# A nanobody against a beta-lactamase hydrolase-like protein

A glutamine stands out on one helix of the target, its polar amide flanked by small, nonpolar alanines and a valine. The target is a beta-lactamase hydrolase-like protein from Hyphomicrobiales, possibly just one domain of it, and the binder is a nanobody. All structures here are modeled, so every effect on binding is a prediction and not a measurement.

Target sequence: MKQVTDKLWISGQPTDADLAVAAQAGIRRIINNRPENEEPTQPGMAEAAALAGQLGMDFVNVPVTPGRYTLEAVRAFQKAFAEAQGPVLAHCKGGTRSLTLWAIGEVLDGRMKLTDIDALGERLGTNLAGAKDWLRTNS

Starting nanobody: EVQLVESGGGLVQPGGSLRLSCAASGGTFSSSLMGWFRQAPGKEREFVAAILPSRGFTAYADSVKGRFTISADNSKNTAYLQMNSLKPEDTAVYYCAKLRGIFEFDWGQGTLVTVSS

Backbone model:
């Protein structure tokens, strides 16, 4: 788990034990950014939602295919994050899609500059070229 | 201060069973994530099983599913690992762990399990 803000963490695909650790650390919502059946070994959306609920956390799906970001997904991510009752863990396979969705939204809303994206990626060890590419194409 | 004391290790033949115990003192127990890890000589410590008693939550490594069962007795502040159908590959020092923070654990001293003919 890598901390993005006071209320937002990102990760790759959590294990069942990772979800239990997140719950114990105070996470209240999981945002899944993986499409169903992306890999044979990934947890199903319904299965993951049931486990999160058992651990006392909400579960929200905002699926994004790698490299295929949309304004709709960015806004769905922002809504899911804003409506959470506490700290959020967002994940995909490696964490890049989750961070990309958040970063695009922050730039669109003026809370972050396009020129700040490289520093964010360096701080979190995450390649955010996809965020920059999307923002340049869609602005 | 949290202290964790493992017991129940020993020598057993392949196909046999053992029950490990982890007595915890200090801190809360039923609301704490408890786990078992193991380390074979020359290898990294690996996850075996976890329990969060207050949520009825359990989790297992793929290599032990169907053979090992984690449980807890909240009145005794004790976690258990029932190990059935033991294999030589299960030979390791088994450590009890209690989650203290994000990815930080308190550890016991370990109990040796040897599975050999």
């Amino acid at each position: 788990m890598k901390q993005v803000t006071d209320k937002l963490w990102i990760s790759g695909q959590p294990t069942d034990a990772d979800l239990a650790v997140a719950a114990q650390a105070g996470i209240r919502r999981i945002i899944n950014n993986r499409p169903e059946n992306e890999e044979p070994t990934q947890p199903g959306m319904a299965e993951a939602a049931a486990l999160a609920g058992q651990l006392g956390m909400d579960f929200v799906n905002v699926p994004v295919t790698p490299g295929r970001y949309t304004l709709e997904a960015v806004r769905a991510f922002q809504k899911a994050f804003a409506e959470a009752q506490g700290p959020v863990l967002a994940h995909c396979k490696g964490g890049t899609r989750s961070l990309t969705l958040w970063a695009i939204g922050e730039v669109l809303d003026g809370r972050m500059k396009l020129t700040d994206i490289d520093a964010l990626g360096e701080r979190l060890g995450t390649n955010l070229a996809g965020a920059k590419d999307w923002l340049r194409t869609n602005s | 201060e949290v202290q964790l004391v493992e017991s129940g290790g020993g020598l057993v033949q392949p196909g046999g069973s053992l029950r490990l115990s982890c007595a915890a003192s200090g801190g809360t127990f039923s609301s704490s994530l408890m786990g078992w890890f193991r380390q074979a000589p020359g290898k990294e410590r690996e996850f075996v099983a976890a329990i969060l008693p207050s949520r009825g939550f359990t989790a297992y490594a793929d290599s032990v599913k169907g053979r090992f069962t984690i449980s807890a007795d909240n009145s005794k502040n004790t976690a258990y690992l029932q190990m059935n159908s033991l294999k030589p590959e299960d030979t390791a020092v088994y450590y009890c762990a209690k989650l203290r923070g994000i990815f930080e654990f308190d550890w016991g001293q370990g109990t040796l399990v040897t599975v050999s003919s």

Numbering is sequential along each chain and follows no antibody scheme. The glutamine is the target's Gln24, which hydrogen-bonds to the backbone of the binder's Ser31 and Leu33 in CDR1, the first binding loop. CDR2 reaches a second target helix around Gln54, while CDR3 lies near the target's Val21 and Ala25. Each round tests one swap on the working design, the best so far.

## Round 1: I102M

With I102M in CDR3, predicted affinity rises. The binder's Ile102 touches only Ala25 of the target, whereas methionine keeps that contact and also reaches Trp9, on a strand. The binder's Phe103 now meets Trp9 too. A longer, unbranched side chain probably settles more easily against the tryptophan ring. Met102 joins the working design.

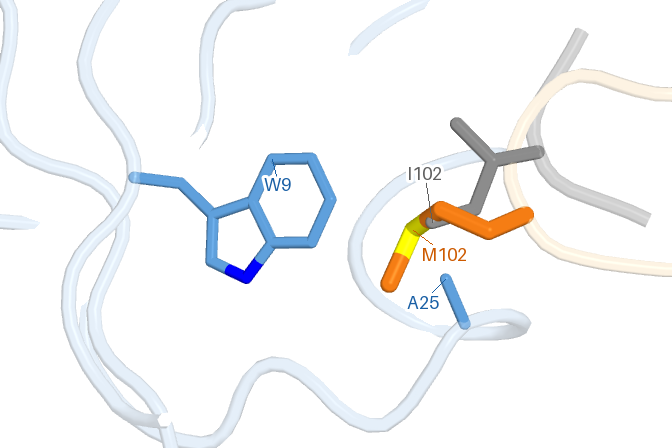
I102M beside the target's Trp9 and Ala25, with the old side chain gray, the new one orange and target residues blue. Here and below, any dashes link polar atoms that lie close in one sampled model; the description keeps to bonds found in a majority of the models.

## Round 2: L33W

Computed binding goes down sharply with L33W in CDR1. Leucine sits against the target's Ala20, Val21 and Gln24, in the middle of the site, and the tryptophan variant has no reliable bound arrangement. Its double ring is probably too bulky for this space. Leu33 stays.

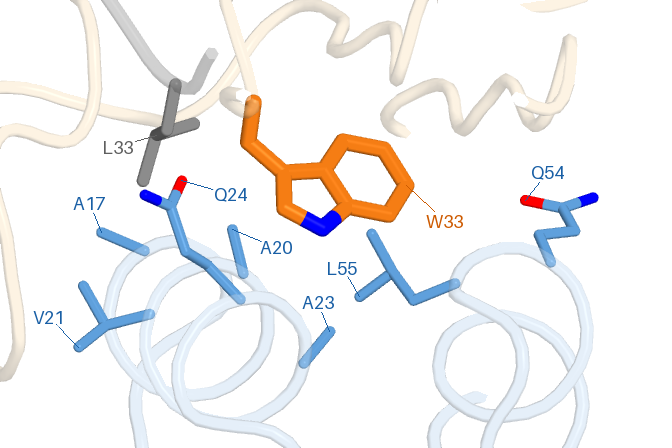
L33W with nearby target residues, including Ala20, Val21 and Gln24.

## Round 3: L52S

L52S, in CDR2, makes predicted affinity fall steeply. Leucine rests against the target's Gln24, but with serine the binder cannot be placed with confidence. Glutamine has a nonpolar stem beneath its amide, which a short, polar side chain may cover poorly. The swap is dropped.

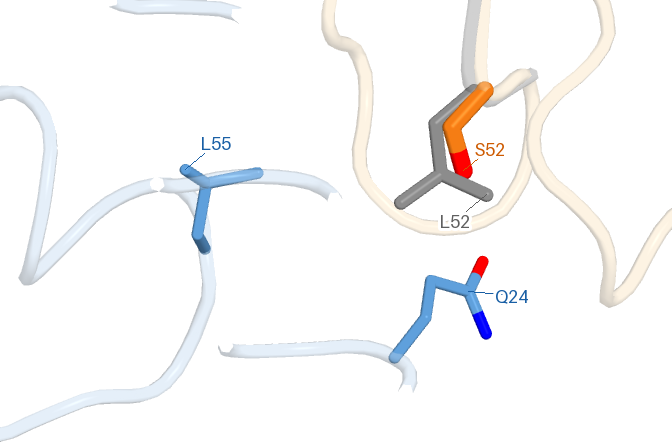
L52S laid onto the earlier design's pose, with the target's Gln24 and Leu55.

## Round 4: L99N

Swapping in L99N in CDR3 sends computed binding far down. Leu99 lies against the target's Val21 and Gln24, and the asparagine variant yields no dependable complex. An amide pressed against valine would give up water without finding a hydrogen-bond partner there, a plausible cost. Leu99 is kept.

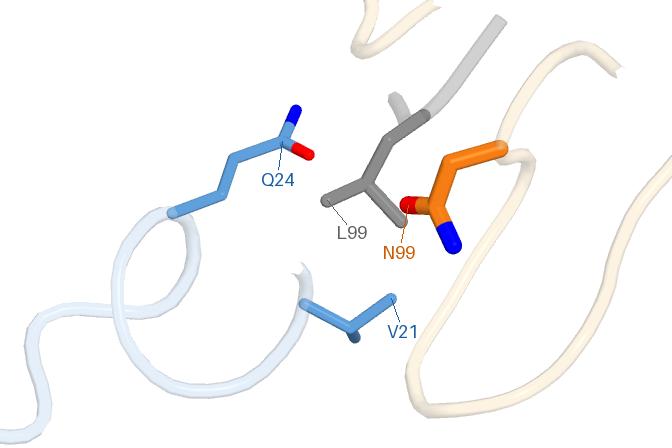
L99N next to the target's Val21 and Gln24.

## Round 5: L99P

Predicted affinity also falls heavily with L99P, and the binder's placement is again uncertain. Proline is nonpolar, but it has less reach toward the target's Val21 and Gln24 and constrains the backbone. With the asparagine result, this suggests the position needs a side chain that is both nonpolar and extended. The working design is unchanged.

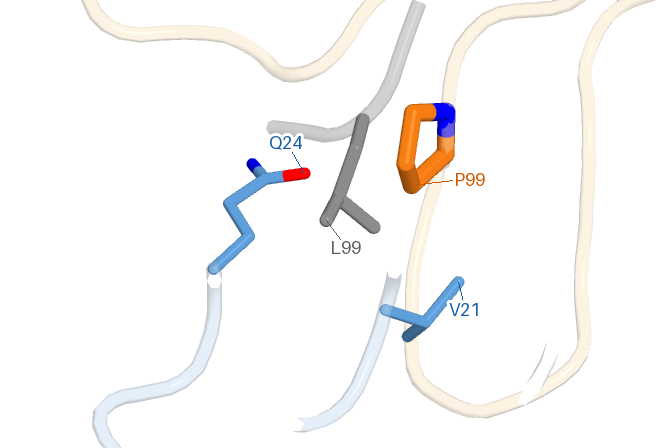
L99P next to the target's Val21 and Gln24.

## Round 6: F103V

Computed binding goes down with F103V in CDR3. Phenylalanine spans the target's Met1, Trp9 and Val21, while valine holds no lasting contact. The binder's Leu52 also loses its contact with the target's Gln24. Valine seems too short to bridge this nonpolar patch, and Phe103 stays.

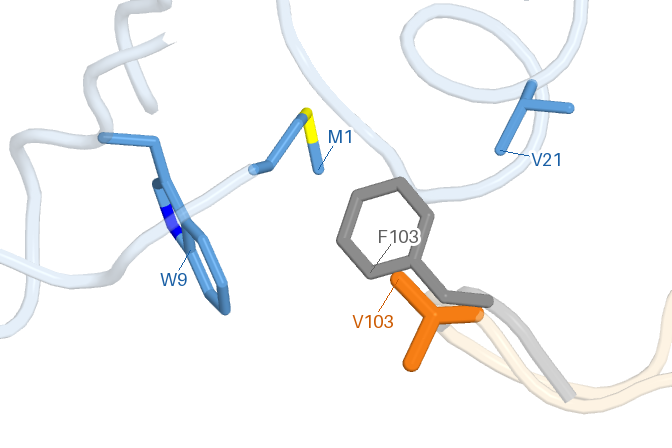
F103V with the target's Met1, Trp9 and Val21.

## Round 7: F103L

F103L leaves predicted affinity about level. Leucine gives up the ring's contact with the target's Trp9 and only grazes Met1 and Val21, but the binder's Met102 picks up the target's Met1. That gain may compensate, so an aromatic ring appears optional if the patch stays covered. The working design keeps Phe103.

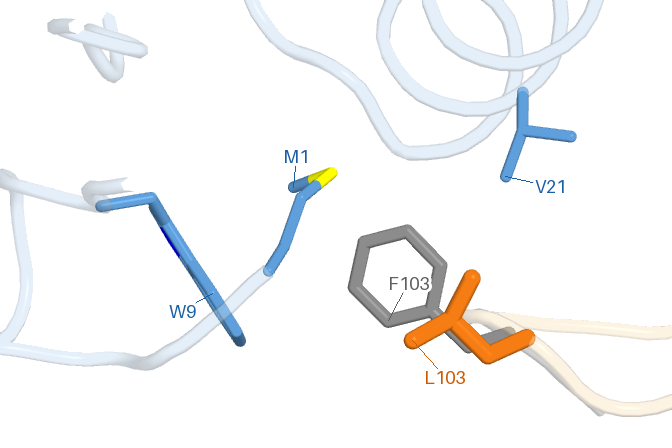
F103L with the target's Met1, Trp9 and Val21.

## Round 8: L52Q

With L52Q, computed binding goes down a long way. In place of leucine's contact with the target's Gln24, there is no trustworthy bound model. Glutamine has ample length, so polarity is the likelier fault that it shares with serine. Leu52 remains.

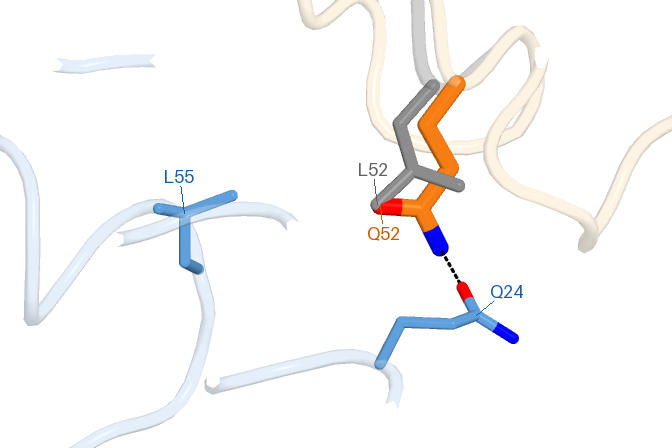
L52Q near the target's Gln24 and Leu55.

## Round 9: F57Y

F57Y, in CDR2, brings a large fall in predicted affinity. Phe57 lies across both target helices, touching Asp16, Ala20, Leu51 and Leu55, yet the tyrosine variant finds no convincing fit. Tyrosine adds only a hydroxyl, which may be crowded or left unpaired on this mostly nonpolar surface. The swap is discarded.

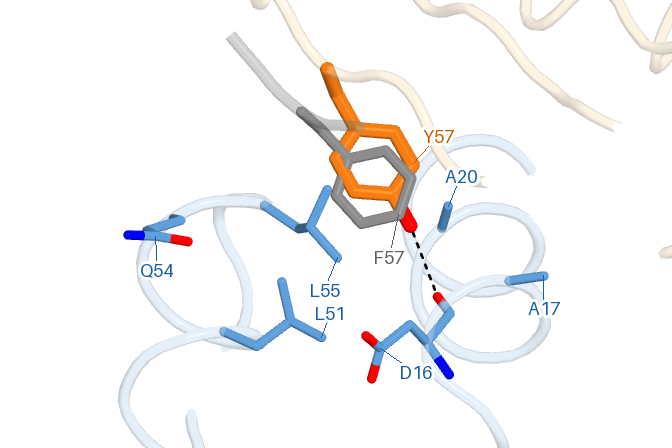
F57Y with nearby target residues, including Asp16, Ala20, Leu51 and Leu55.

## Round 10: R55S

Predicted affinity falls sharply after R55S in CDR2. The binder's Arg55 hydrogen-bonds through its backbone to the target's Gln54 and leans on Leu55. With serine, the modeled complex is unreliable. Serine could make the same backbone bond, so the loss more likely involves arginine's long side chain, whose stem can cover a leucine. Arg55 stays.

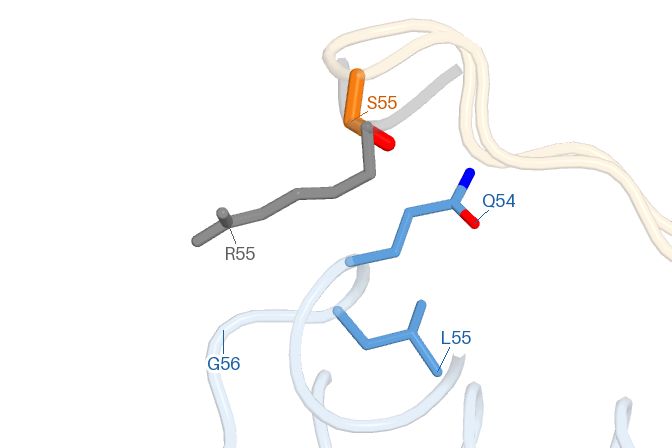
R55S beside the target's Gln54, Leu55 and Gly56.

## Round 11: L52A

L52A makes computed binding go down, though less than serine or glutamine does here. Alanine only brushes the target's Gln24, and CDR2 rearranges its contacts. The binder's Arg55 and Gly56 lose their backbone bonds to the target's Gln54. Arg55 instead rests on the target's Ala23 and hydrogen-bonds to that residue's backbone and to Gln24.

These new bonds evidently do not repay the loss. Nonpolar character seems to matter most at position 52, with leucine's bulk also helping to position the loop. Leu52 is retained.

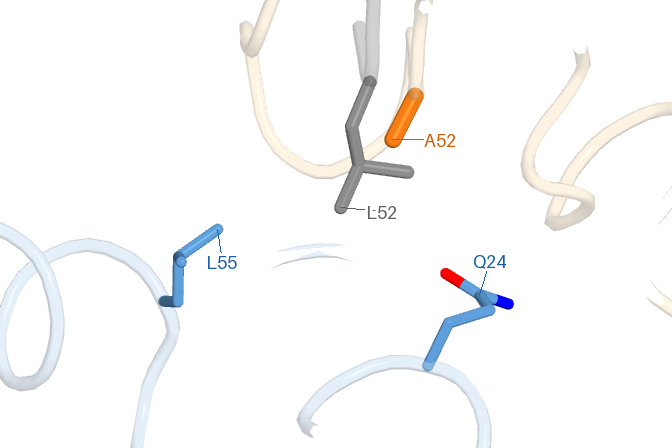
L52A near the target's Gln24 and Leu55.

## Round 12: G56N

With G56N in CDR2, computed binding goes up. Asparagine keeps glycine's backbone hydrogen bond to the target's Gln54 and adds no contact, while the binder's Ser31 loses its bond to the target's Gln24. The contacts do not explain the gain. Asn56 enters the working design alongside Met102.

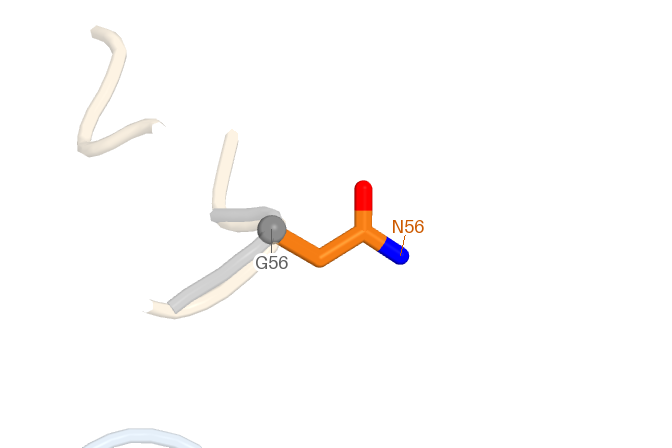
G56N, with no target residue close enough to be drawn.

## Round 13: L52Q

L52Q returns, now with Asn56 present, and predicted affinity again falls steeply. As before, replacing the leucine that rests on the target's Gln24 leaves the binder without a credible placement. The nearby swap does not make a polar residue acceptable here, so Leu52 stays.

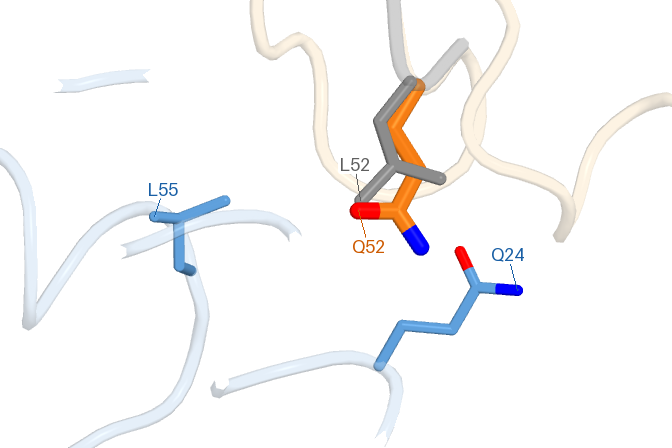
L52Q in the design carrying Asn56, with the target's Gln24 and Leu55.

## Round 14: L99F

Predicted affinity rises with L99F. Phenylalanine keeps leucine's contacts with the target's Val21 and Gln24 and extends to Ala25. The backbone bond from the binder's Ser31 to the target's Gln24 also returns. A broad nonpolar ring probably covers more of the helix, which fits the losses with asparagine and proline. Phe99 is carried forward.

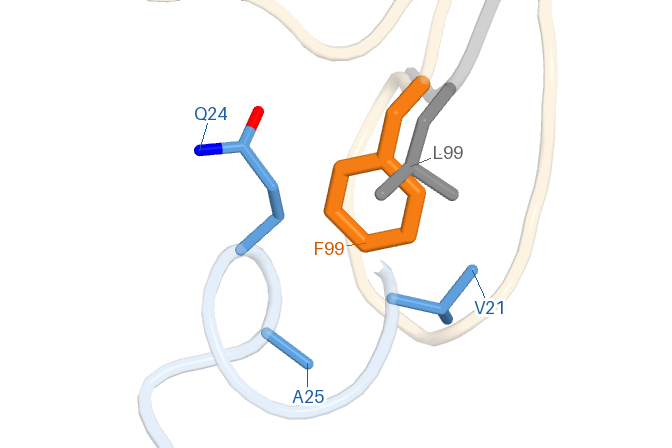
L99F with the target's Val21, Gln24 and Ala25.

## Round 15: F57N

Computed binding goes down drastically with F57N. The ring that bridges the target's Asp16, Ala20, Leu51 and Leu55 is gone, and no dependable complex emerges. Asparagine is much smaller than tyrosine, but both bring a polar group to a spot that appears to favor plain hydrocarbon. Phe57 is kept.

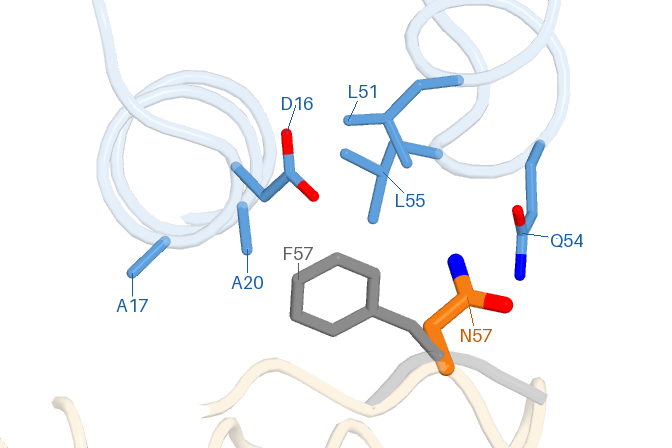
F57N laid onto the earlier design's pose, with target residues including Asp16, Ala20, Leu51 and Leu55.

## What this target wants from a binder

The best design carries G56N/L99F/I102M. Its predicted affinity is far above that of the start, and its interface is modeled with confidence.

Final nanobody: EVQLVESGGGLVQPGGSLRLSCAASGGTFSSSLMGWFRQAPGKEREFVAAILPSRNFTAYADSVKGRFTISADNSKNTAYLQMNSLKPEDTAVYYCAKFRGMFEFDWGQGTLVTVSS

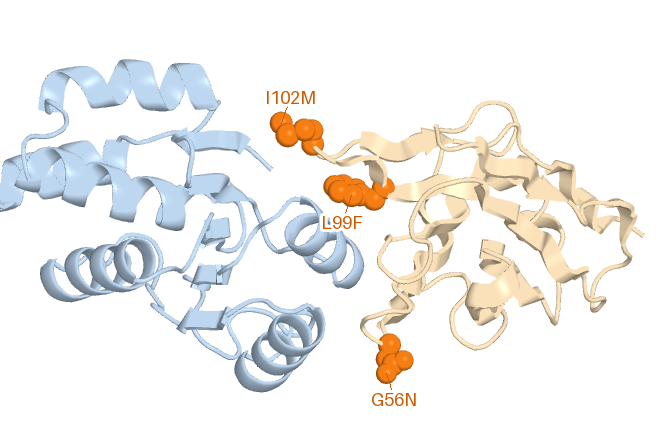
The whole final complex, with the target pale blue, the binder pale orange and the side chains that differ from the start as orange spheres.

The predictions favor nonpolar cover around the target's Gln24, with the binder's backbone supplying hydrogen bonds to Gln24 and Gln54. At the center, they favor leucine at binder positions 33 and 52 and phenylalanine at 99. Toward the second helix, they favor the unsubstituted ring of Phe57 and the long side chain of Arg55, while the framework's Phe47, never varied, rests on the target's Ala17.

Binder position 103 calls for a sizable nonpolar residue, phenylalanine or leucine, facing the target's Met1 and Val21. Methionine is preferred at 102, although in the final model it has no clear target contact and Phe103 covers both Trp9 and Ala25. Asparagine is preferred at 56, for reasons the contacts leave open.

The computed results argue against polar side chains at binder positions 52, 57 and 99, against shortening 52, 55 or 103 to a small residue, and against proline at 99. They favor extra bulk only where it seems to fit, as with phenylalanine at 99 but not tryptophan at 33.